Nanobody mutations against an Immunity protein 35 domain-containing protein

Target, Immunity protein 35 domain-containing protein: MLTDKEMLEIAERFIRRVVDKSIEPMLYDNIIKKPYGNIYSFNSKESILTGNFNKSLVGNAPFLVEKETGRVVGFGTSGSLEDYLEAYENGTFTSALDTYWYPDEDRFDYK

Starting nanobody, numbered sequentially along the chain: EVQLLESGGGEVQPGGSLRLSCAASGFTISDYHMHWYRQAPGKQREWVSTISLSGSTYYAESVKGRFTISRDNAKNTLYLQMSSLRAEDTAVYYCARIDGYNPSSSVWGQGTLVTVKP

Co-folded model of the target and the binder:
């Protein structure tokens, strides 16, 4: 079982892995904690530090770091986070689980 | 009730140093990004520095190499060490916890005045 610090380190690696290298990413500090892991959101550092001026950072959907394994679950951008979390928690087959990232291998497993 | 209280402001000569403190209550500062902003007379409030929840530090270009943000988690206190102060650093300095999803939920201190004598 990973600690909050360990999950945060994975989340920090993930956003740098998925954001264009010309852009400095930053996690929001609004972290949703669940028994199964933590959900993070992110944006560009500039938009977070200057307020709500960047409306168009593509590919910045919320993601889950699983507490047991550290696997990252990328959620889609076309639905609500509540719907994605509900589907995840119920174990239902969903297109809402678009991407897995395995931090130890730096490997994506797409759906 | 969530509160932030700045202290440590004052008058200083150019080239001088000051350390600002921001005592937080009602929340644990290490769970959040913590920020310093400043507002000079007649100007808009501007971002100065941030320490992230992971401990990474960020600075506005105008203060890089002169200001250092830090925190003491045991005292629940944020700091801004200012050195090589210039006249353009004269401002009211605010610490803040910014809510990225709901800006009206952001928490601001009352501010502490730093005056760098001409």
């Amino acid at each position: 079982m990973l600690t909050d610090k360990e999950m945060l380190e994975i989340a920090e690696r993930f956003i740098r892995r998925v954001v264009d290298k010309s852009i400095e990413p930053m996690l929001y500090d609004n972290i949703i904690k669940k028994p199964y892991g933590n959900i993070y959101s992110f944006n560009s550092k500039e938009s977070i530090l200057t307020g709500n001026f960047n409306k168009s950072l593509v590919g910045n959907a919320p993601f889950l770091v699983e507490k047991e394994t550290g696997r990252v679950v990328g959620f889609g951008t076309s639905g609500s986070l509540e719907d994605y979390l509900e589907a995840y928690e119920n174990g239902t087959f969903t297109s809402a689980l678009d991407t897995y990232w395995y931090p130890d291998e730096d490997r994506f497993d797409y759906k | 009730e969530v509160q932030l209280l700045e202290s440590g402001g004052g008058e200083v000569q150019p080239g001088g140093s000051l350390r600002l403190s921001c005592a937080a209550s009602g929340f644990t500062i290490s769970d959040y990004h913590m920020h310093w902003y400043r507002q000079a007379p007649g100007k808009q409030r501007e971002w100065v520095s941030t320490i992230s929840l992971s401990g990474s530090t960020y600075y506005a270009e105008s203060v890089k190499g002169r200001f250092t943000i830090s925190r003491d988690n045991a005292k629940n206190t944020l700091y801004l060490q200012m050195s090589s102060l210039r006249a353009e650093d004269t401002a009211v300095y605010y610490c803040a916890r910014i809510d990225g999803y709901n800006p009206s939920s952001s928490v601001w201190g009352q501010g502490t005045l730093v005056t760098v004598k001409p």

Every structure and outcome here comes from computational prediction, and none has been confirmed by experiment.

Trial 1. Q: Should p.His35Met go into the affinity-maturation round? A: No; it is predicted to undermine binding severely. His35, in the binder's CDR1, only grazes target Leu49, so its contacts do not explain the loss. The methionine variant has no reliable pose, and the starting design remains the reference, the best design so far.

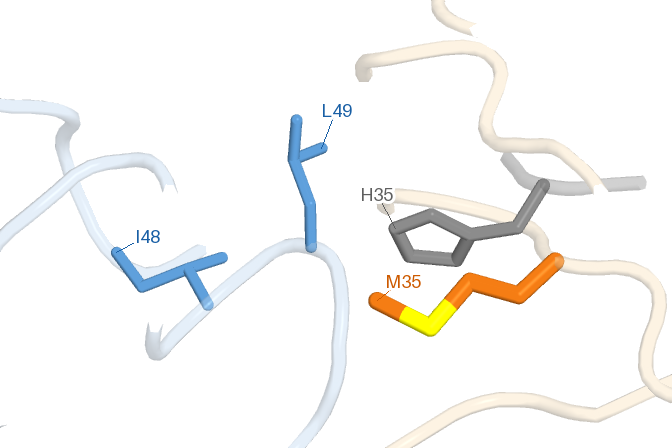
p.His35Met near target Ile48 and Leu49, with the old side chain gray, the new one orange and target residues blue. Each close-up shows one of several predicted models, with close polar atoms joined by dashes; the text counts only contacts that most of the models share.

Trial 2. Q: If p.His35Phe were the only difference from the reference, would binding remain the same? A: Yes, predicted binding stays about the same. Phenylalanine rests more fully against target Leu49, but that contact brings no clear gain, so His35 stays.

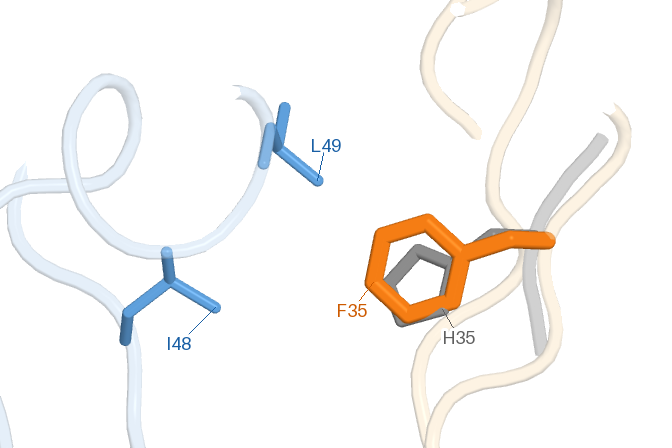
p.His35Phe near target Ile48 and Leu49.

Trial 3. Q: Does p.Tyr58Asn cost us anything in binding? A: Yes, much of the predicted binding is lost. Tyr58 in CDR2 lies against target Met26 and Lys45. Asparagine is probably too small and polar to cover their nonpolar stretches, and the variant cannot be placed with confidence.

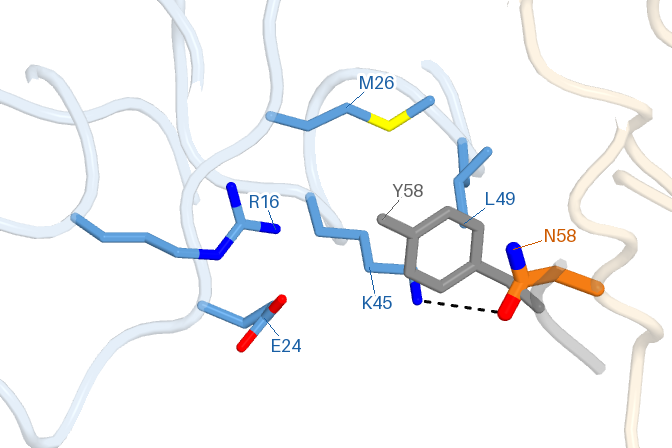
p.Tyr58Asn with target residues including Met26, Lys45 and Leu49.

Trial 4. Q: After p.Gly100His, does the binder attach better than before? A: Yes, it is predicted to attach better, and this becomes the reference. Gly100 in CDR3 only skims target Tyr28 and Asn30, whereas histidine sets a ring against target Tyr28 and Ile48. The added packing apparently outweighs a lost hydrogen bond between binder Tyr37 and the backbone of target Leu49.

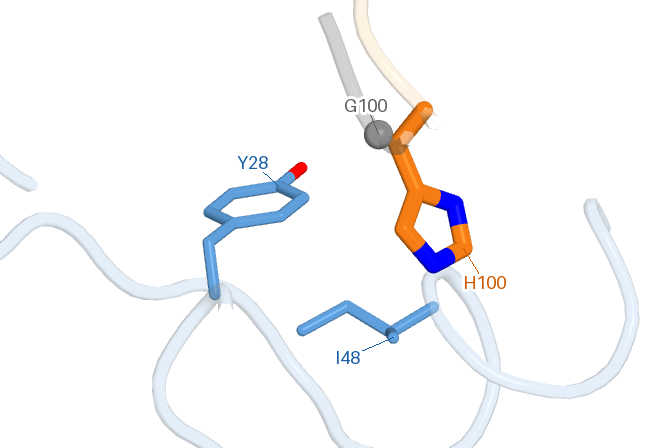
p.Gly100His beside target Tyr28 and Ile48.

Trial 5. Q: Claim: the p.Ser54His variant binds better than the reference. Agree or disagree? A: Disagree; it is predicted to bind worse. Ser54 in CDR2 touches target Leu8 and Glu12 and hydrogen-bonds to the latter. Histidine keeps only the Glu12 contacts, and its ring may be too bulky beside this helix.

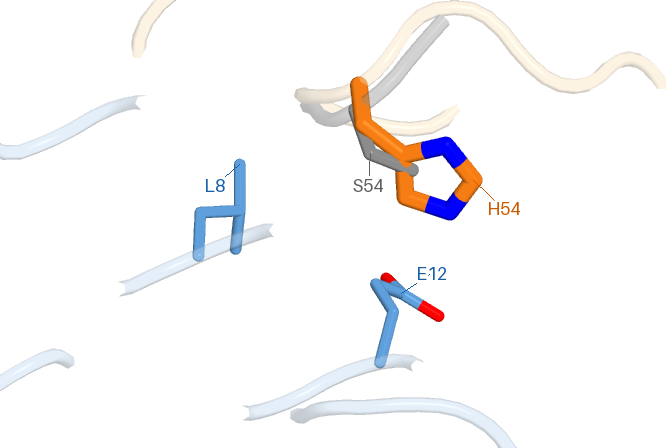
p.Ser54His beside target Leu8 and Glu12.

Trial 6. Q: Does p.His33Leu give better affinity than the reference has? A: No, predicted affinity is far poorer. His33 in CDR1 nestles against target Met26 and Asp29, hydrogen-bonding to the target's Leu27 backbone through its ring and to Asp29 through its own backbone. Leucine's side chain cannot hydrogen-bond, which may be why no dependable pose emerges.

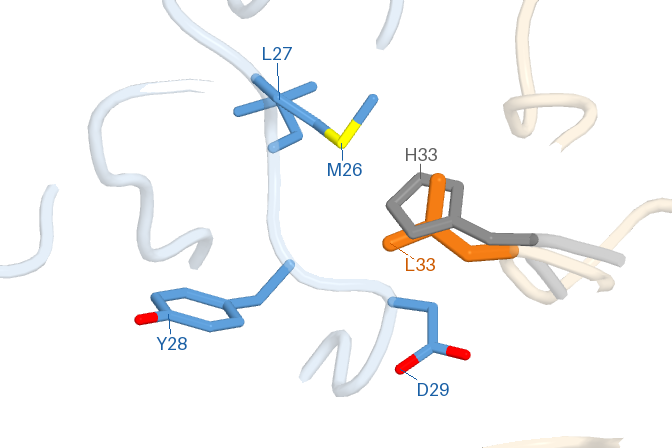
p.His33Leu with target Met26 through Asp29.

Trial 7. Q: Should p.His33Phe go into the affinity-maturation round? A: No; modelled binding falls sharply, and the pose is uncertain. Phenylalanine keeps a ring but lacks the nitrogen that bonds to target Leu27, suggesting that aromatic character alone is insufficient.

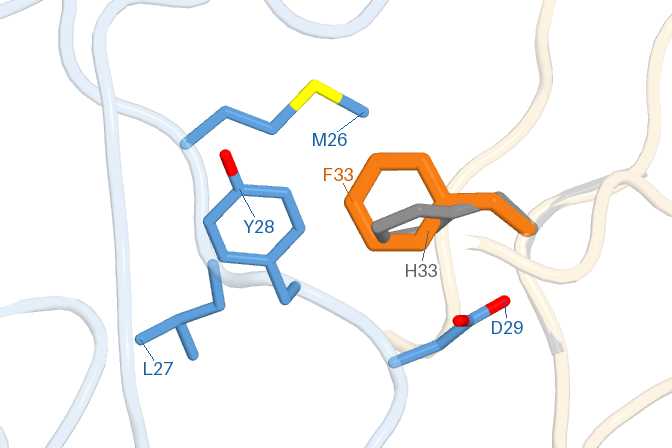
p.His33Phe laid onto the reference pose, with target Met26 through Asp29.

Trial 8. Q: If p.His33Val were the only difference from the reference, would binding remain the same? A: No, it is expected to decrease greatly. No convincing complex emerges. Short, branched valine cannot bond to target Leu27 as histidine does, and may also cover less of target Met26.

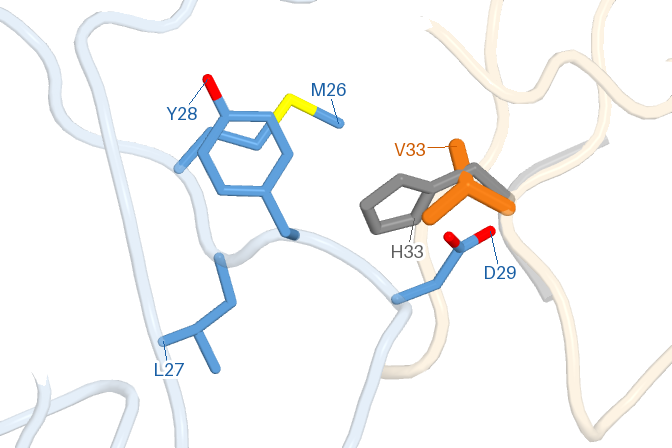
p.His33Val laid onto the reference pose, with target Met26 through Asp29.

Trial 9. Q: Does p.Asp31Arg cost us anything in binding? A: Yes, predicted binding drops. Asp31 in CDR1 only brushes target Asp29, and reversing its charge might seem to suit that acidic neighbor. Yet the arginine variant has no trustworthy pose, and the contacts offer no explanation.

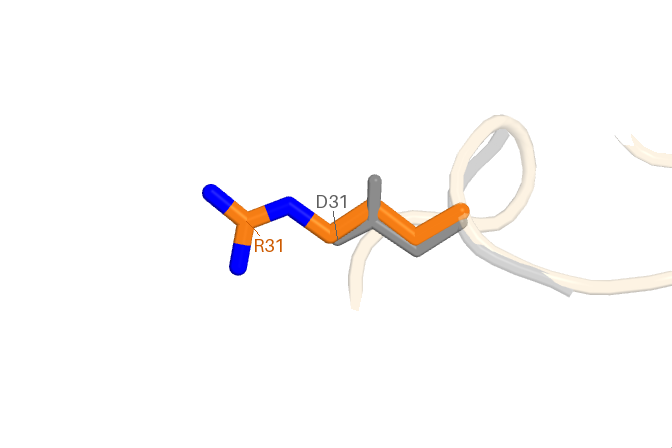
p.Asp31Arg, with no target residue close enough to draw.

Trial 10. Q: Could you say whether the binder attaches better after p.Tyr58Arg? A: No, it is predicted to attach far less well. In the reference, Tyr58 spans target Met26, Lys45 and Leu49, while arginine leaves the pose unresolved. Losing the ring and bringing positive charge near Lys45 may both contribute.

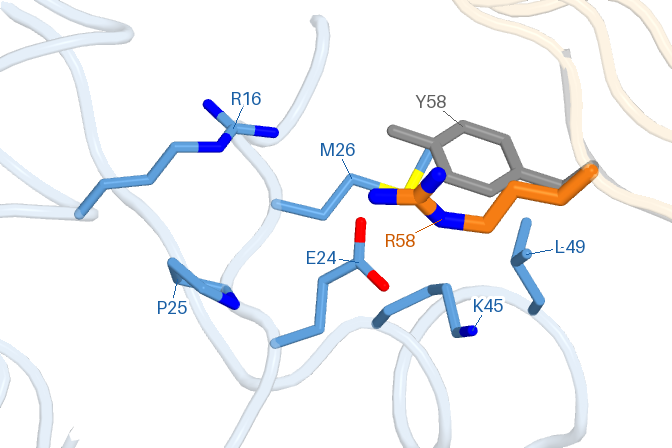
p.Tyr58Arg laid onto the reference pose, with target residues including Met26, Lys45 and Leu49.

Trial 11. Q: Claim: the p.Tyr101Phe variant binds better than the reference. Agree or disagree? A: Agree; it is predicted to bind far better and becomes the reference. Tyr101 in CDR3 leans on target Asn30 and hydrogen-bonds to target Ser41. Phenylalanine gives up that bond, keeps Asn30 and gains target Tyr28. Removing the hydroxyl probably lets the ring settle more snugly.

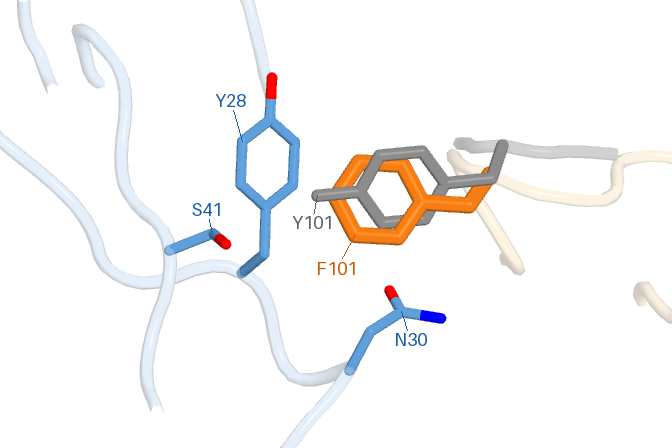
p.Tyr101Phe among target Tyr28, Asn30 and Ser41.

Trial 12. Q: Does p.His33Ile give better affinity than the reference has? A: No, computed affinity is far poorer. Isoleucine retains the contacts with target Met26 and Asp29 and adds Tyr28, but loses the bond to Leu27. Binder Ser54 also parts from target Leu8, and binder Asp99 loses its bond to target Asn30. Extra packing apparently cannot compensate.

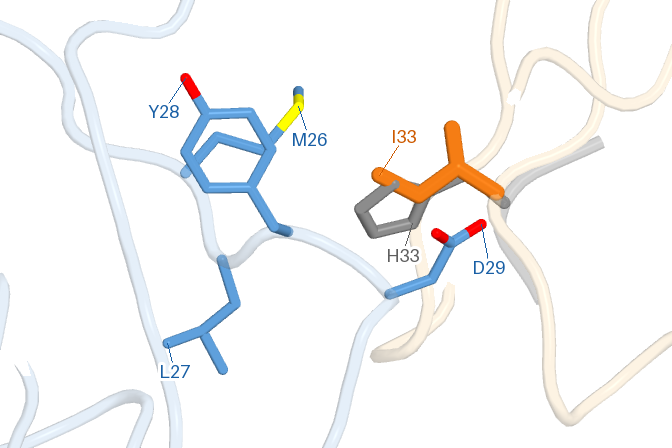
p.His33Ile with target Met26 through Asp29.

Trial 13. Q: Should p.Asp99Asn go into the affinity-maturation round? A: No; it is predicted to weaken binding. Either residue at this CDR3 position hydrogen-bonds to target Asn30, though with asparagine binder Ser54 loses touch with target Leu8. The charged aspartate may be the stronger hydrogen-bond acceptor.

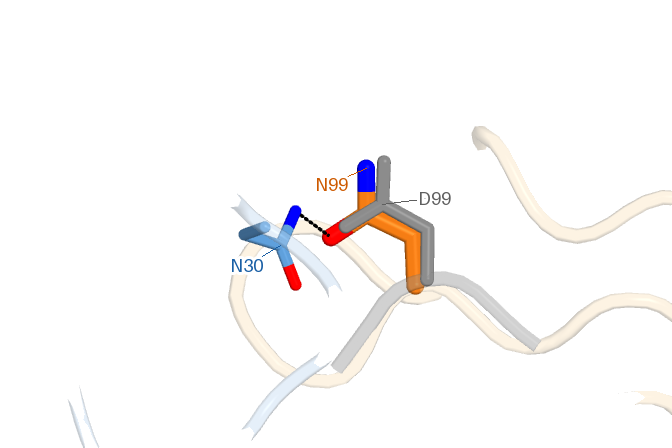
p.Asp99Asn beside target Asn30.

Trial 14. Q: If p.Ser54Asn were the only difference from the reference, would binding remain the same? A: Yes, modelled binding is about equal, so Ser54 stays. Asparagine keeps the hydrogen bond to target Glu12 while shedding the packing against it and target Leu8, suggesting that this packing matters little.

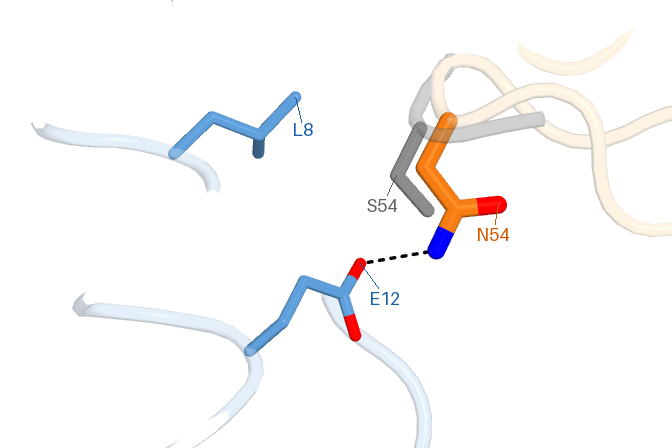
p.Ser54Asn beside target Leu8 and Glu12.

Trial 15. Q: Does p.Phe101Ile cost us anything in binding? A: Yes, the predicted loss is large. Isoleucine still meets target Asn30 but no longer reaches target Tyr28. The site seems to need a flat aromatic ring as well as hydrophobicity.

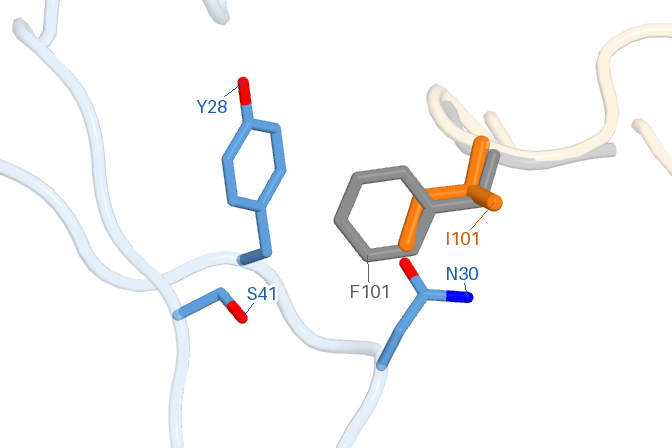
p.Phe101Ile among target Tyr28, Asn30 and Ser41.

Trial 16. Q: After p.His33Met, does the binder attach better than before? A: No, it is expected to attach far less well. Methionine preserves the contacts with target Met26 and Asp29, but the bond to Leu27 disappears, as does binder Ser54's contact with target Leu8. The missing bond is again the likely cause.

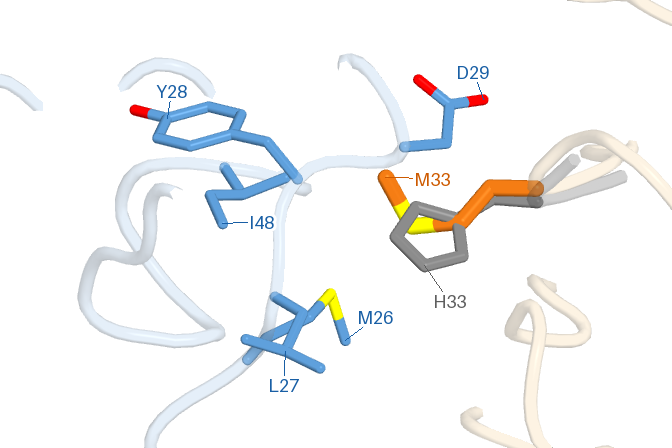
p.His33Met with target Met26 through Asp29 and Ile48.

Trial 17. Q: Claim: the p.His35Trp variant binds better than the reference. Agree or disagree? A: Agree; it is predicted to bind better, and the mutation is kept. Where histidine scarcely reaches target Leu49, tryptophan covers both Ile48 and Leu49, although binder His100 stops packing against Ile48. Its larger ring system plausibly fills space that histidine and phenylalanine leave open.

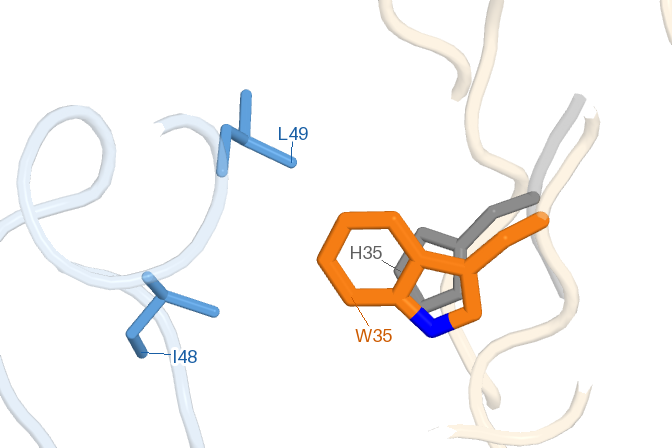
p.His35Trp near target Ile48 and Leu49.

The best design overall carries p.His35Trp + p.Gly100His + p.Tyr101Phe and is predicted to bind far better than the start, with a confidently modelled interface.

Final sequence: EVQLLESGGGEVQPGGSLRLSCAASGFTISDYHMWWYRQAPGKQREWVSTISLSGSTYYAESVKGRFTISRDNAKNTLYLQMSSLRAEDTAVYYCARIDHFNPSSSVWGQGTLVTVKP

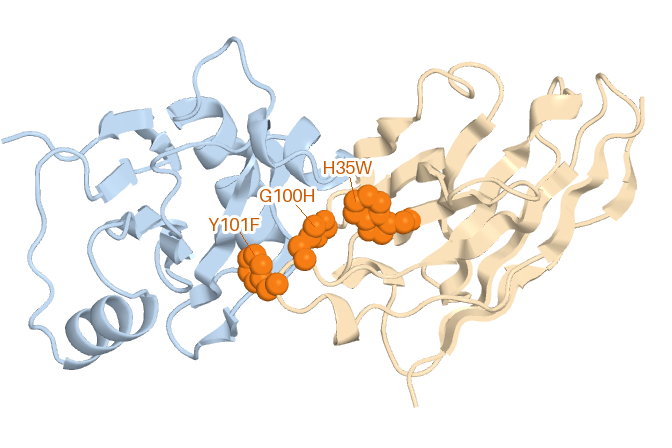
The final complex, with the target pale blue, the binder pale orange and side chains that differ from the start as orange spheres.

Along the target's Met26 to Asn30 stretch, the predictions favor a binder that combines rings with specific hydrogen bonds. They call for His33 bonding to the target's Leu27 backbone, Asp99 bonding to target Asn30, and His100 and Phe101 resting against target Tyr28. In the final design, His100 also bonds to the backbone of target Ile48.

Around the helix bearing target Lys45, Ile48 and Leu49, they favor the binder's large aromatics Trp35 and Tyr58. Target Glu12 suits a compact hydrogen-bonding partner, serine or asparagine, at binder position 54. Binder Tyr32, Trp47, Thr50 and Leu53 add packing, but their alternatives are untested.

On the binder, the predictions argue against nonpolar replacements for His33, giving up the ring at 35, 58 or 101, and restoring the hydroxyl at 101. They also disfavor arginine at 31, histidine at 54 and asparagine at 99.